The target is an addiction module antidote protein of the HigA family, from Alphaproteobacteria.

Target sequence: MLKSPITTDDLLPNPHPGAGFREDLFEAGDISIEETAAATGLSVNALNGFLDGTHRVDADFDLRFGRYFGFSKGFFLRLQNAYDLEEVQRAAGAEIDRIQPRVEHAA

Starting nanobody, numbered sequentially along the chain: DVQLVESGGGLVQAGGSLRVSCAASGRLSSRGAMGWFRQAPGKEREFVAAILLTYSLTYYADSVKGRFTISRDSAKNTVYLQMNSLKPEDTAVYYCAASNSSLRLFIEGRNRPDYWGQGTQVTVSS

Computed backbone of the complex, before any changes:
Amino acid sequence: MLKSPITTDDLLPNPHPGAGFREDLFEAGDISIEETAAATGLSVNALNGFLDGTHRVDADFDLRFGRYFGFSKGFFLRLQNAYDLEEVQRAAGAEIDRIQPRVEHAA
Amino acid sequence: DVQLVESGGGLVQAGGSLRVSCAASGRLSSRGAMGWFRQAPGKEREFVAAILLTYSLTYYADSVKGRFTISRDSAKNTVYLQMNSLKPEDTAVYYCAASNSSLRLFIEGRNRPDYWGQGTQVTVSS
């Protein structure tokens, strides 16, 4: 296994889309998960799963959660996409890199 | 810990362009972010743009999409905001912000970054 240089947070676990939101939004006490569920129509299970990294962000989640907290449309979808790409690259990147591109263009 | 110094503000005519910079000293978490907020006279500070350090993903307020571009030069530990097609309503003090938790930069109306710069004035005349 290729070992990256030590010393930076850049090499830490891949942050899931909900990482940090429990602390940033809910543990300060201003807004509860139950209040968020009621206001957005998202279930408590979906919200807890998002916060814990076990519930995938889809468009419905992105639009509801983002609207309530003031994020731009697609914010969480972009985080989910970046997370997914990085997970696959970490698990299978060497195999993927061996795929021969079909497209060629001789100058 | 982390110090942020903005530069590049000034006076520009409507339709013009301006680039502001933010140099960071010190170290941010790779899970962090840097970004820009602005405050016009008599208004609350509002989110403008941010860049996640882990993925170099960029985010913009709706009011600036298509006109402003945030970018990062990690070799210089510097973040830039290129502002094109400027309008008088873009007049504000522009603040660099940074956080070790990227999420704290993205919540409009709940500005909880770990670090702020001193601000740089951008004035757009008609």

All structures and effects described here are computed predictions, and none has been checked by experiment.

The first mutant of the nanobody is R104G/F106S/E108S, all in CDR3. R104 forms a salt bridge with target D24, F106 rests against target F71 and F75, and E108 grazes target F69 and G70. Predicted affinity is lower than for the parent sequence, here the starting design. The mutant cannot be placed reliably on the target, perhaps because it gives up an ion pair and an aromatic contact together.

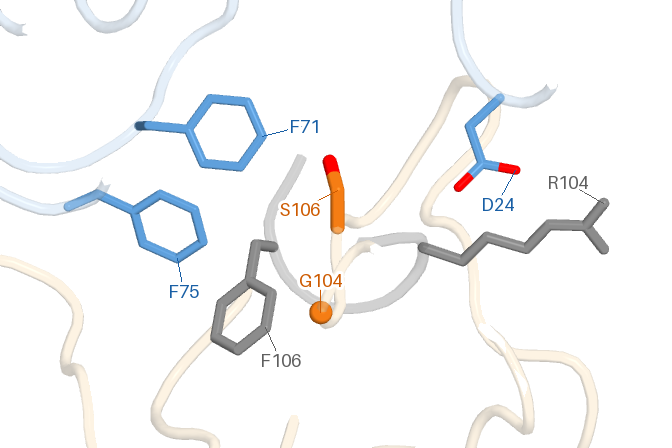
F106S and R104G overlaid on the parent pose near target D24, F71 and F75, with old side chains gray, new ones orange and target residues blue. In every panel, a dashed line is a polar contact in that particular model; the description keeps to bonds found in a majority of the models.

In S30L/I107P, the CDR1 serine only brushes target D9, while the CDR3 isoleucine lies against target L25. The result is a predicted loss, with no dependable binding geometry. Proline restricts the backbone and could distort CDR3, although the leucine may also contribute.

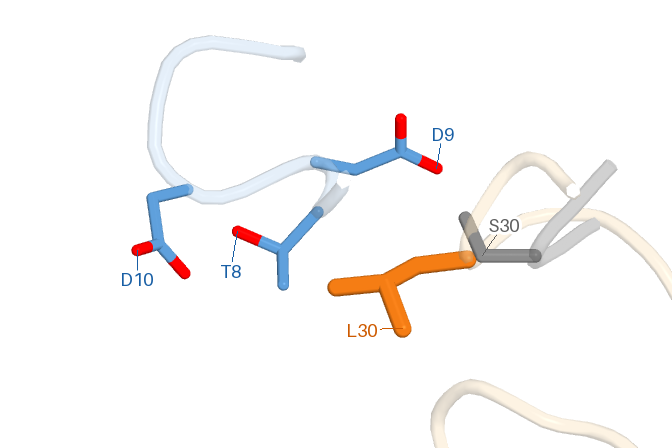
S30L beside target T8, D9 and D10.

S30D/R31K/L57R/I107Y changes the same two positions along with R31, which skims target P15 and A19, and CDR2 residue L57, at the edge of target R78, L79 and A82. This mutant is predicted to bind worse, and its placement is uncertain. An arginine near target R78 could be repelled, and tyrosine may be too bulky at 107.

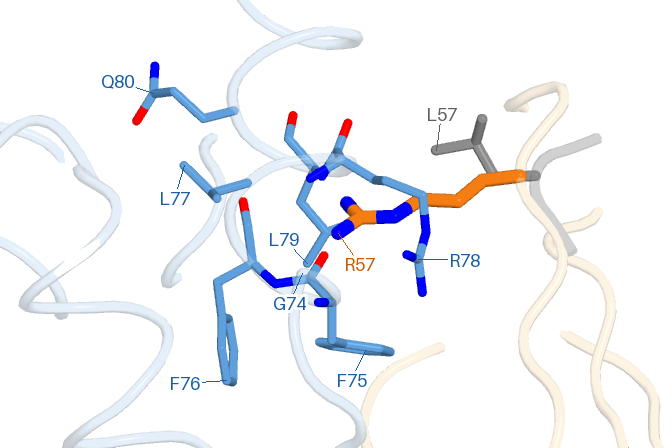
L57R overlaid on the parent pose near target F75, R78 and L79.

R31W/Y55I/L103M/E108N alters two peripheral residues and two central ones. Y55 in CDR2 hydrogen-bonds to target N14 and lies against P15, A82 and E86, while L103 in CDR3 covers target G20 and F21. The mutant is inferior by the score and has no well-defined pose. Isoleucine offers neither the ring nor the hydroxyl of Y55, a plausible part of the cost.

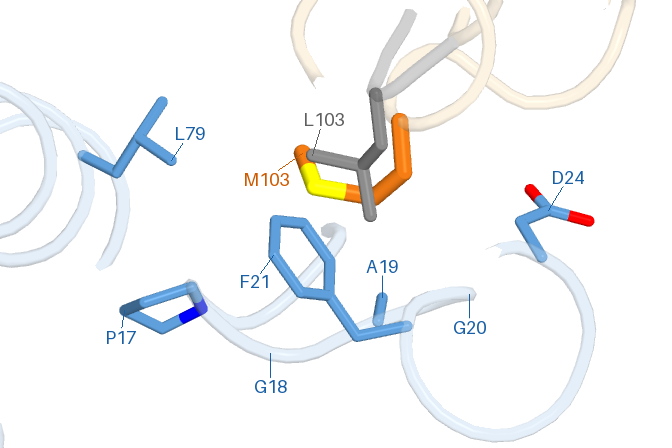
L103M among target G20, F21, D24 and L79.

R31P/L57Y/R110Y/R112L replaces the lightly engaged R31 and L57 together with two CDR3 arginines. R110 just reaches target I31, and R112 hydrogen-bonds to the backbone of target D24. Predicted affinity falls, and no convincing complex emerges. Removing three positive charges may be unfavorable against an acidic target.

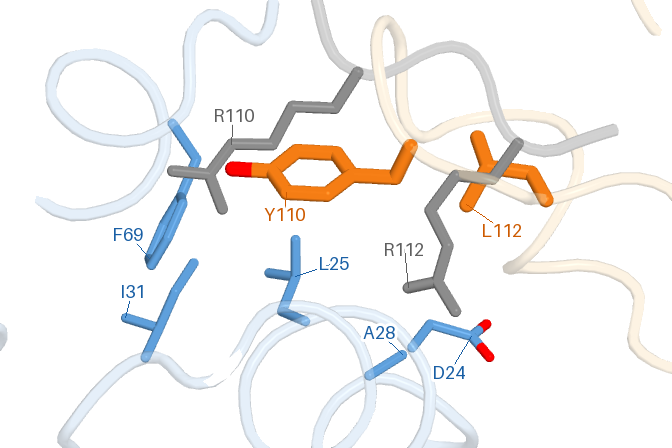
R110Y and R112L near target D24, L25, A28 and I31.

In S30G/L52R/F106H, the serine and the CDR2 leucine have only glancing contacts, with target D9 and L79 respectively, whereas F106 meets target F71 and F75. A predicted loss follows, again without a reliable pose. Arginine and histidine both bring polar groups to a nonpolar surface, where shedding their water is likely to be costly.

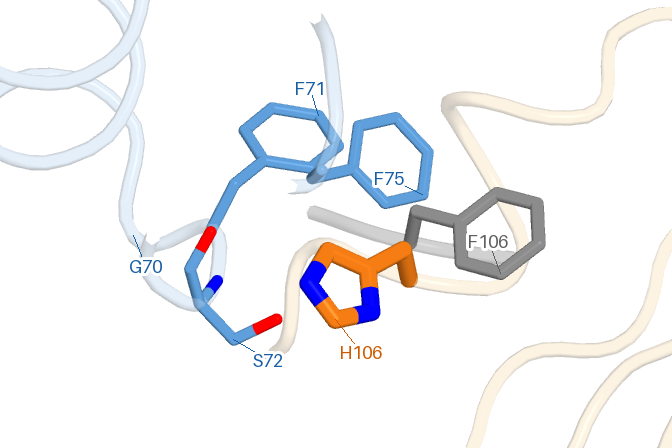
F106H beside target G70, F71, S72 and F75.

Y59F/R104Y/R112K changes the CDR2 tyrosine that leans on target F75 and R78, and both arginines that bond to target D24. Predicted affinity is essentially unchanged, and the parent sequence is kept. F59 retains the tyrosine's partners, Y104 only grazes D24, and K112 has no persistent contact. The nanobody shifts: its S30 and R31 settle against target L12 and A19, and Y55 trades its bond to target N14 for one to the P15 backbone, while F106 leaves target F71 and I107 leaves L25. The new contacts may offset those lost, so the salt bridge appears dispensable in this setting.

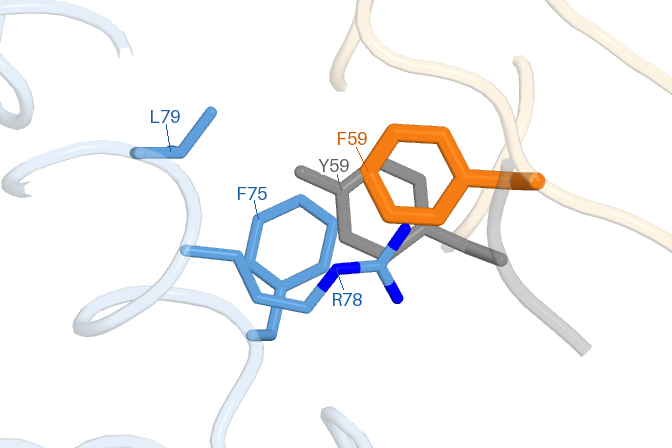
Y59F beside target F75, R78 and L79.

S29I/R31Y/L103Q/R110K combines three residues with little or no target contact and L103, which sits on target G20 and F21. The mutant is predicted to bind worse, and its orientation remains unresolved. One possible cause is a polar amide facing the ring of target F21.

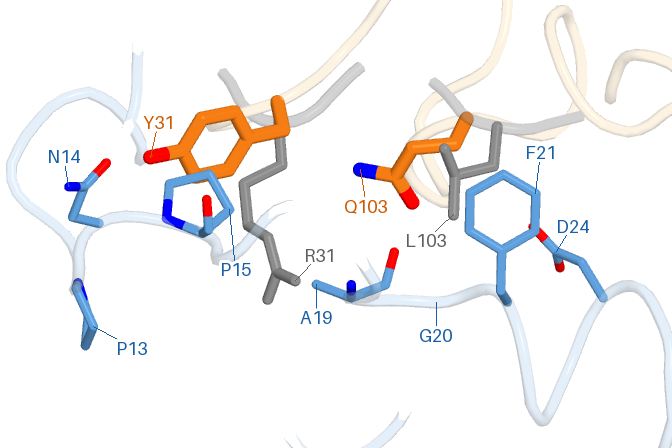
L103Q and R31Y overlaid on the parent pose near target P15, A19, G20 and F21.

L57K/Y59F/E108Q/R110M changes Y59, against target F75 and R78, and three residues at the rim, near target R78, F69 and I31 respectively. It is inferior by the score, with no trustworthy pose. Since F59 has already appeared without a net penalty, suspicion falls on the other replacements, including a second positive side chain tried near target R78.

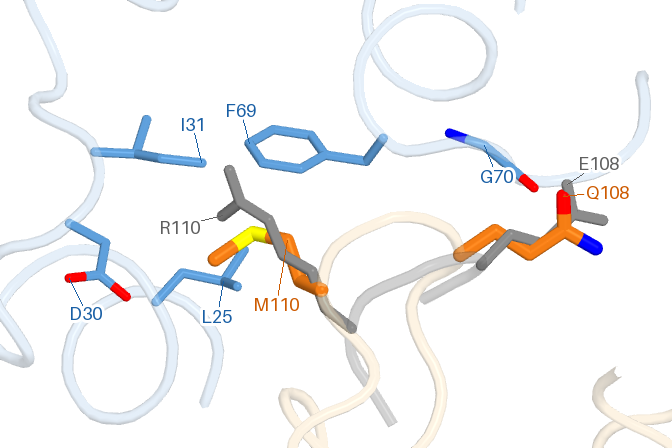
R110M and E108Q near target L25, D30, I31 and F69.

S30G/L103K/I107V/R110T alters the peripheral S30 and R110 along with L103 and I107, which together cover target G20, F21 and L25. Predicted affinity is lower, and the model finds no clear placement. Lysine brings charge to a hydrophobic patch, and valine may fall short of target L25.

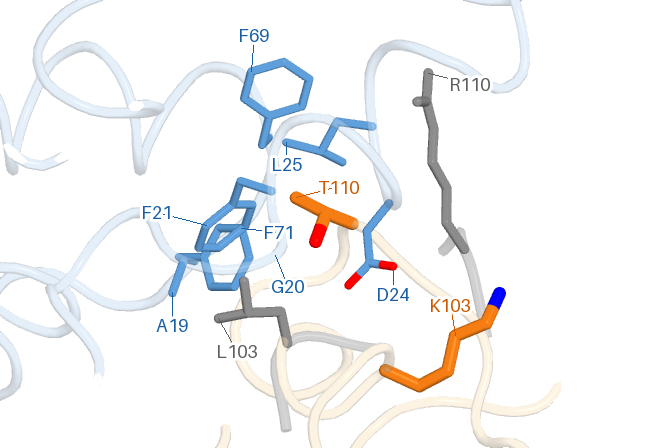
L103K and R110T overlaid on the parent pose near target F21, D24, L25 and F69.

S101T/F106Y/I107V/E108P lies wholly in CDR3. S101 hydrogen-bonds to target D24, F106 and I107 meet target F71, F75 and L25, and E108 is marginal. The outcome is a predicted loss, with the complex poorly defined. Three replacements are conservative, but small changes of shape may add up, and proline may strain the loop.

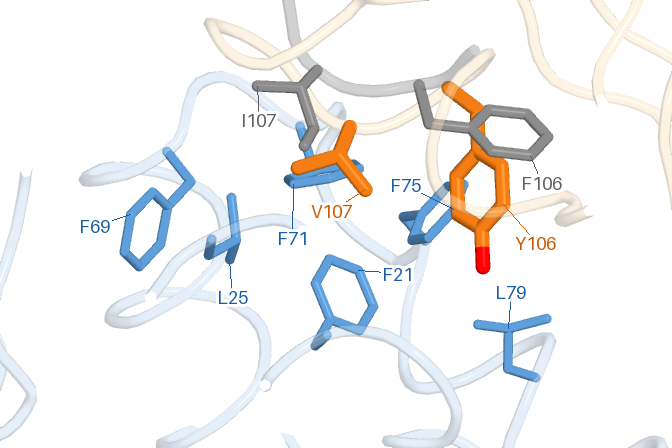
I107V and F106Y overlaid on the parent pose near target L25, F69, F71 and F75.

T54W/S102V changes one residue in CDR2 and one in CDR3, neither in lasting contact with the target. Predicted affinity is much higher, and this mutant becomes the parent sequence. W54 spreads across target K3, L12 and P15, while V102 lightly touches target F75. The pose adjusts, and Y55 adds a hydrogen bond to the target P15 backbone and contacts with L79 and Y83. Burying more nonpolar surface while keeping the existing anchors probably explains the gain, though the two replacements cannot be credited separately.

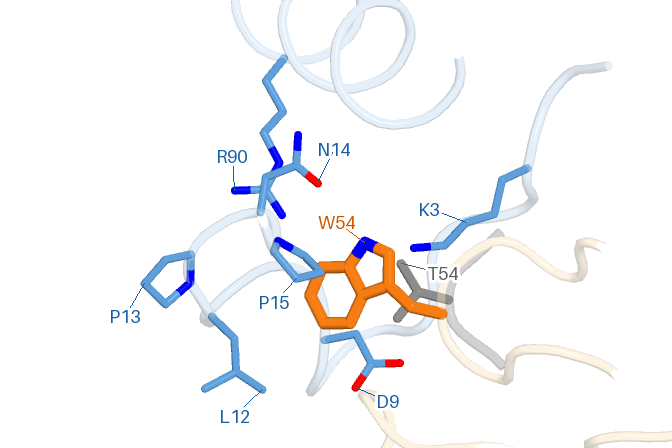
T54W among target K3, L12, P15 and R90.

W54Y/S101D/R110Y replaces the new tryptophan and two partners of target D24: S101, and R110, which in this parent bonds to the D24 backbone. The mutant is predicted to bind worse. Y54 keeps target P15 and hydrogen-bonds to E86 and R90, and Y110 moves onto target G29 and I31, but Y55 loses target L79 and Y83. D101 puts a carboxylate next to that of target D24, so repulsion is a likely contributor.

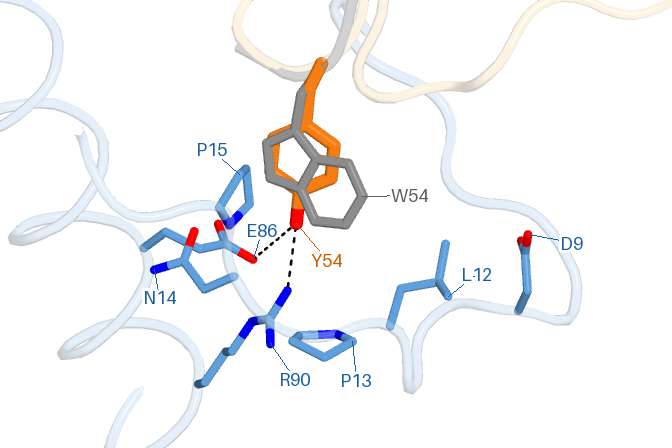
W54Y among target L12, P15, E86 and R90.

In L57Y/Y59I/S101L/R110Y, the two CDR2 residues cover target F75, R78 and L79, and the two CDR3 residues hydrogen-bond to target D24. Predicted affinity drops, and the nanobody adopts a different pose. Y57 reaches target S72 and F75, I59 disengages, L101 lies on target P15 and A19, and Y110 on target L25 and G29. These contacts apparently do not make up for the lost bonds to D24 and the original CDR2 fit.

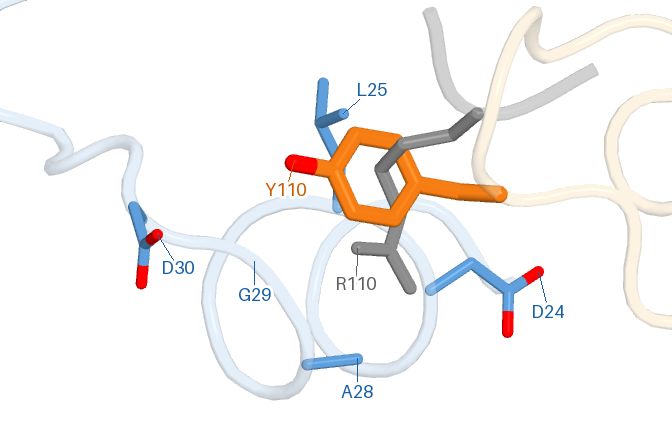
R110Y near target D24, L25, G29 and D30.

Y55V/L57Q/Y59L reworks CDR2. Y55 bonds to target N14 and the P15 backbone and fits against L79, A82 and Y83, while L57 and Y59 cover target F75, R78 and L79. The predicted loss is large, and no credible pose remains. Valine cannot reproduce the tyrosine's reach or hydrogen bonds, and glutamine makes the neighboring contact more polar; either could be responsible.

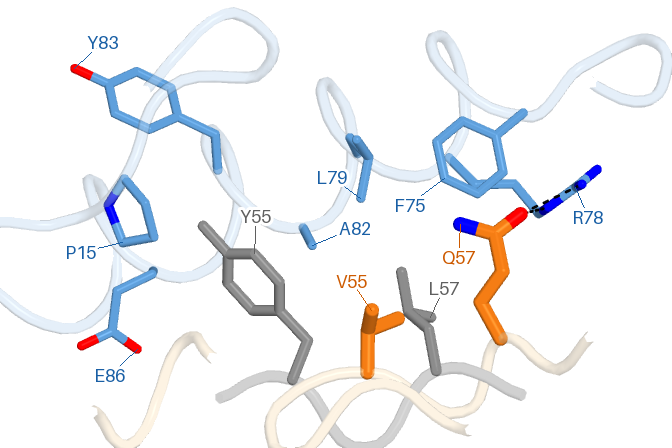
Y55V and L57Q near target P15, R78, L79, A82 and Y83.

S99G/L103V/E108S returns to CDR3, where S99 has no regular partner, L103 touches target F21 and F71, and E108 brushes target F69. The mutant is superior by the score and is carried forward as the parent sequence. V103 sits against target F21 and D24, while G99 and S108 make no sustained contact. A compact nonpolar side chain may suit 103, and removing a negative charge may help, but the contacts alone do not explain the gain.

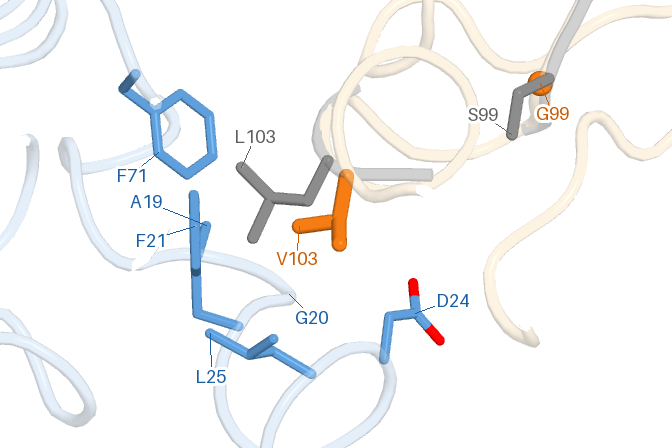
L103V and S99G near target G20, F21, D24 and F71.

S101N/R104D changes the serine that hydrogen-bonds to target D24 and the arginine that now lies alongside D24. This pair is predicted to bind worse. N101 touches D24 without the hydrogen bond, and D104 loses contact. The pose shifts, bringing V102 onto target F21 and F75 and V103 onto target L25, but this seems not to compensate for a lost bond and a negative charge near the aspartate.

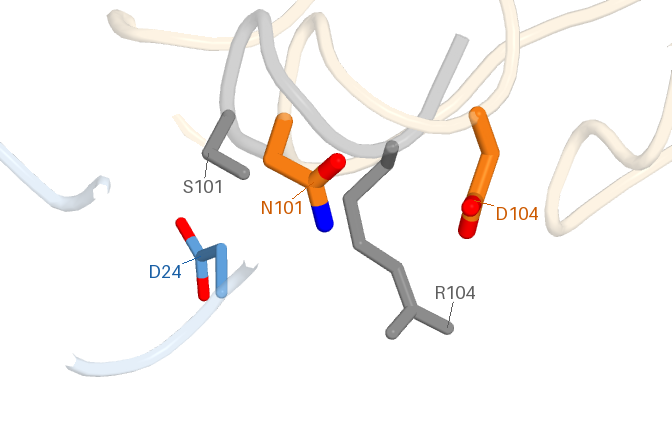
S101N and R104D beside target D24.

W54T/N100T restores threonine at 54 and changes a CDR3 asparagine that has no steady partner. In this parent, W54 touches target D9, L12 and P15 and hydrogen-bonds to E86. Predicted affinity is lower. T54 retains only target P15, and T100 stays unengaged. A shift brings S30 to target L12 and V102 to target F75, probably too little to repay the loss of the tryptophan's broad contact.

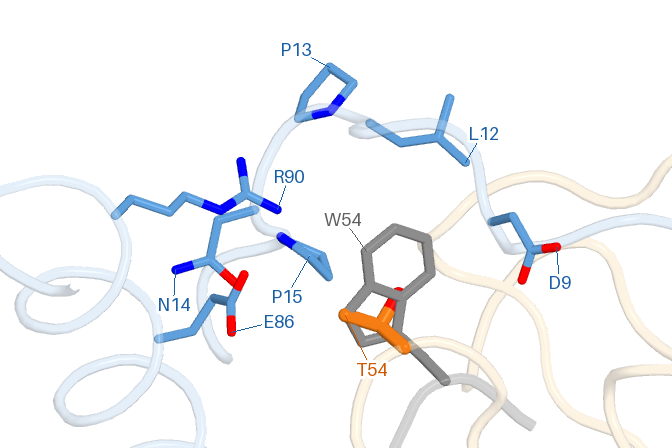
W54T near target D9, L12, P15 and E86.

R31S/W54T/Y59L/N100T repeats those two replacements and adds two more. R31 bonds to the backbone of target P13 and lies on P13 and P15; Y59 bonds to the backbone of target F75 and lies on F75 and R78. The result is a predicted gain, and the mutant becomes the parent sequence. In a shifted pose, S31 meets target A19, T54 meets P15, L59 meets F71 and F75, and T100 hydrogen-bonds to D24. Binder S30 takes over the contacts with target P13 and P15, and L52 gains target F75. Lost are the bond from Y55 to the target P15 backbone, a backbone bond from T58 to target R78, and the contact of F106 with target F75.

Comparison with the preceding mutant shows that R31S and Y59L, taken as a pair, turn a predicted loss into a gain, perhaps because smaller side chains let the loops reseat. Y59L also appeared in the large loss with Y55V/L57Q, so its value cannot be judged apart from its neighbors.

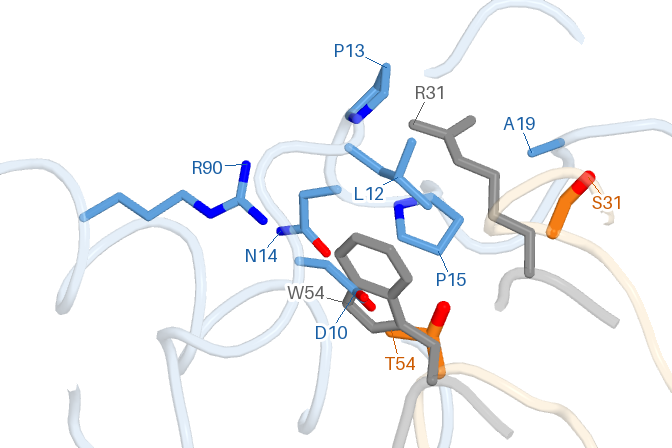
W54T and R31S near target L12, P13, P15 and A19.

This mutant is the best design overall. It differs from the start by R31S/Y59L/S99G/N100T/S102V/L103V/E108S and is predicted to bind far better, although the modelled interface is only moderately certain.

Final sequence: DVQLVESGGGLVQAGGSLRVSCAASGRLSSSGAMGWFRQAPGKEREFVAAILLTYSLTLYADSVKGRFTISRDSAKNTVYLQMNSLKPEDTAVYYCAAGTSVVRLFISGRNRPDYWGQGTQVTVSS

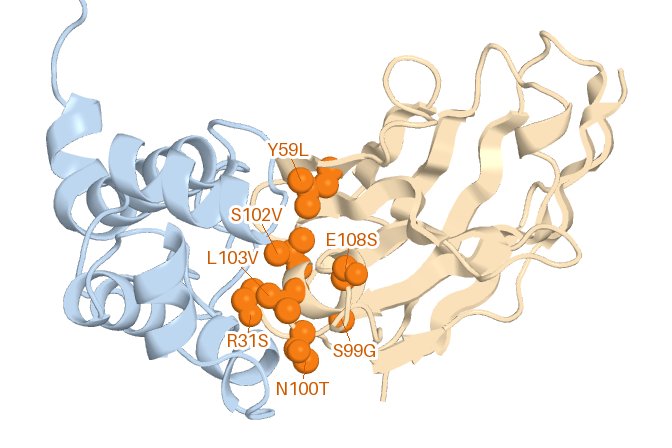
The final complex, with the target pale blue, the binder pale orange and side chains that differ from the start as orange spheres.

The predictions favor a binder that covers the hydrophobic patch of target F21, L25, F69, F71 and F75 with valines at 102 and 103, phenylalanine at 106 and isoleucine at 107. Leucines at 52, 57 and 59 extend this cover across target F75 toward L79. Tyrosine at 55 appears to be an anchor, with its ring among target P15, L79, A82 and Y83 and a hydrogen bond to N14. Position 54 depends on context: tryptophan is favored alongside R31 and Y59, while threonine serves with S31 and L59, where S30 reaches target P13 and P15.

At the acidic edge, the predictions favor small hydroxyl side chains at 100 and 101 for target D24, with arginines at 104 and 110 pairing with target D24 and D30. They disfavor acidic residues beside D24, positive ones at 57 near target R78, polar or charged ones at 103 and 106, and aliphatic substitutes for Y55. Because every mutant carries several replacements, these preferences are inferences from combinations.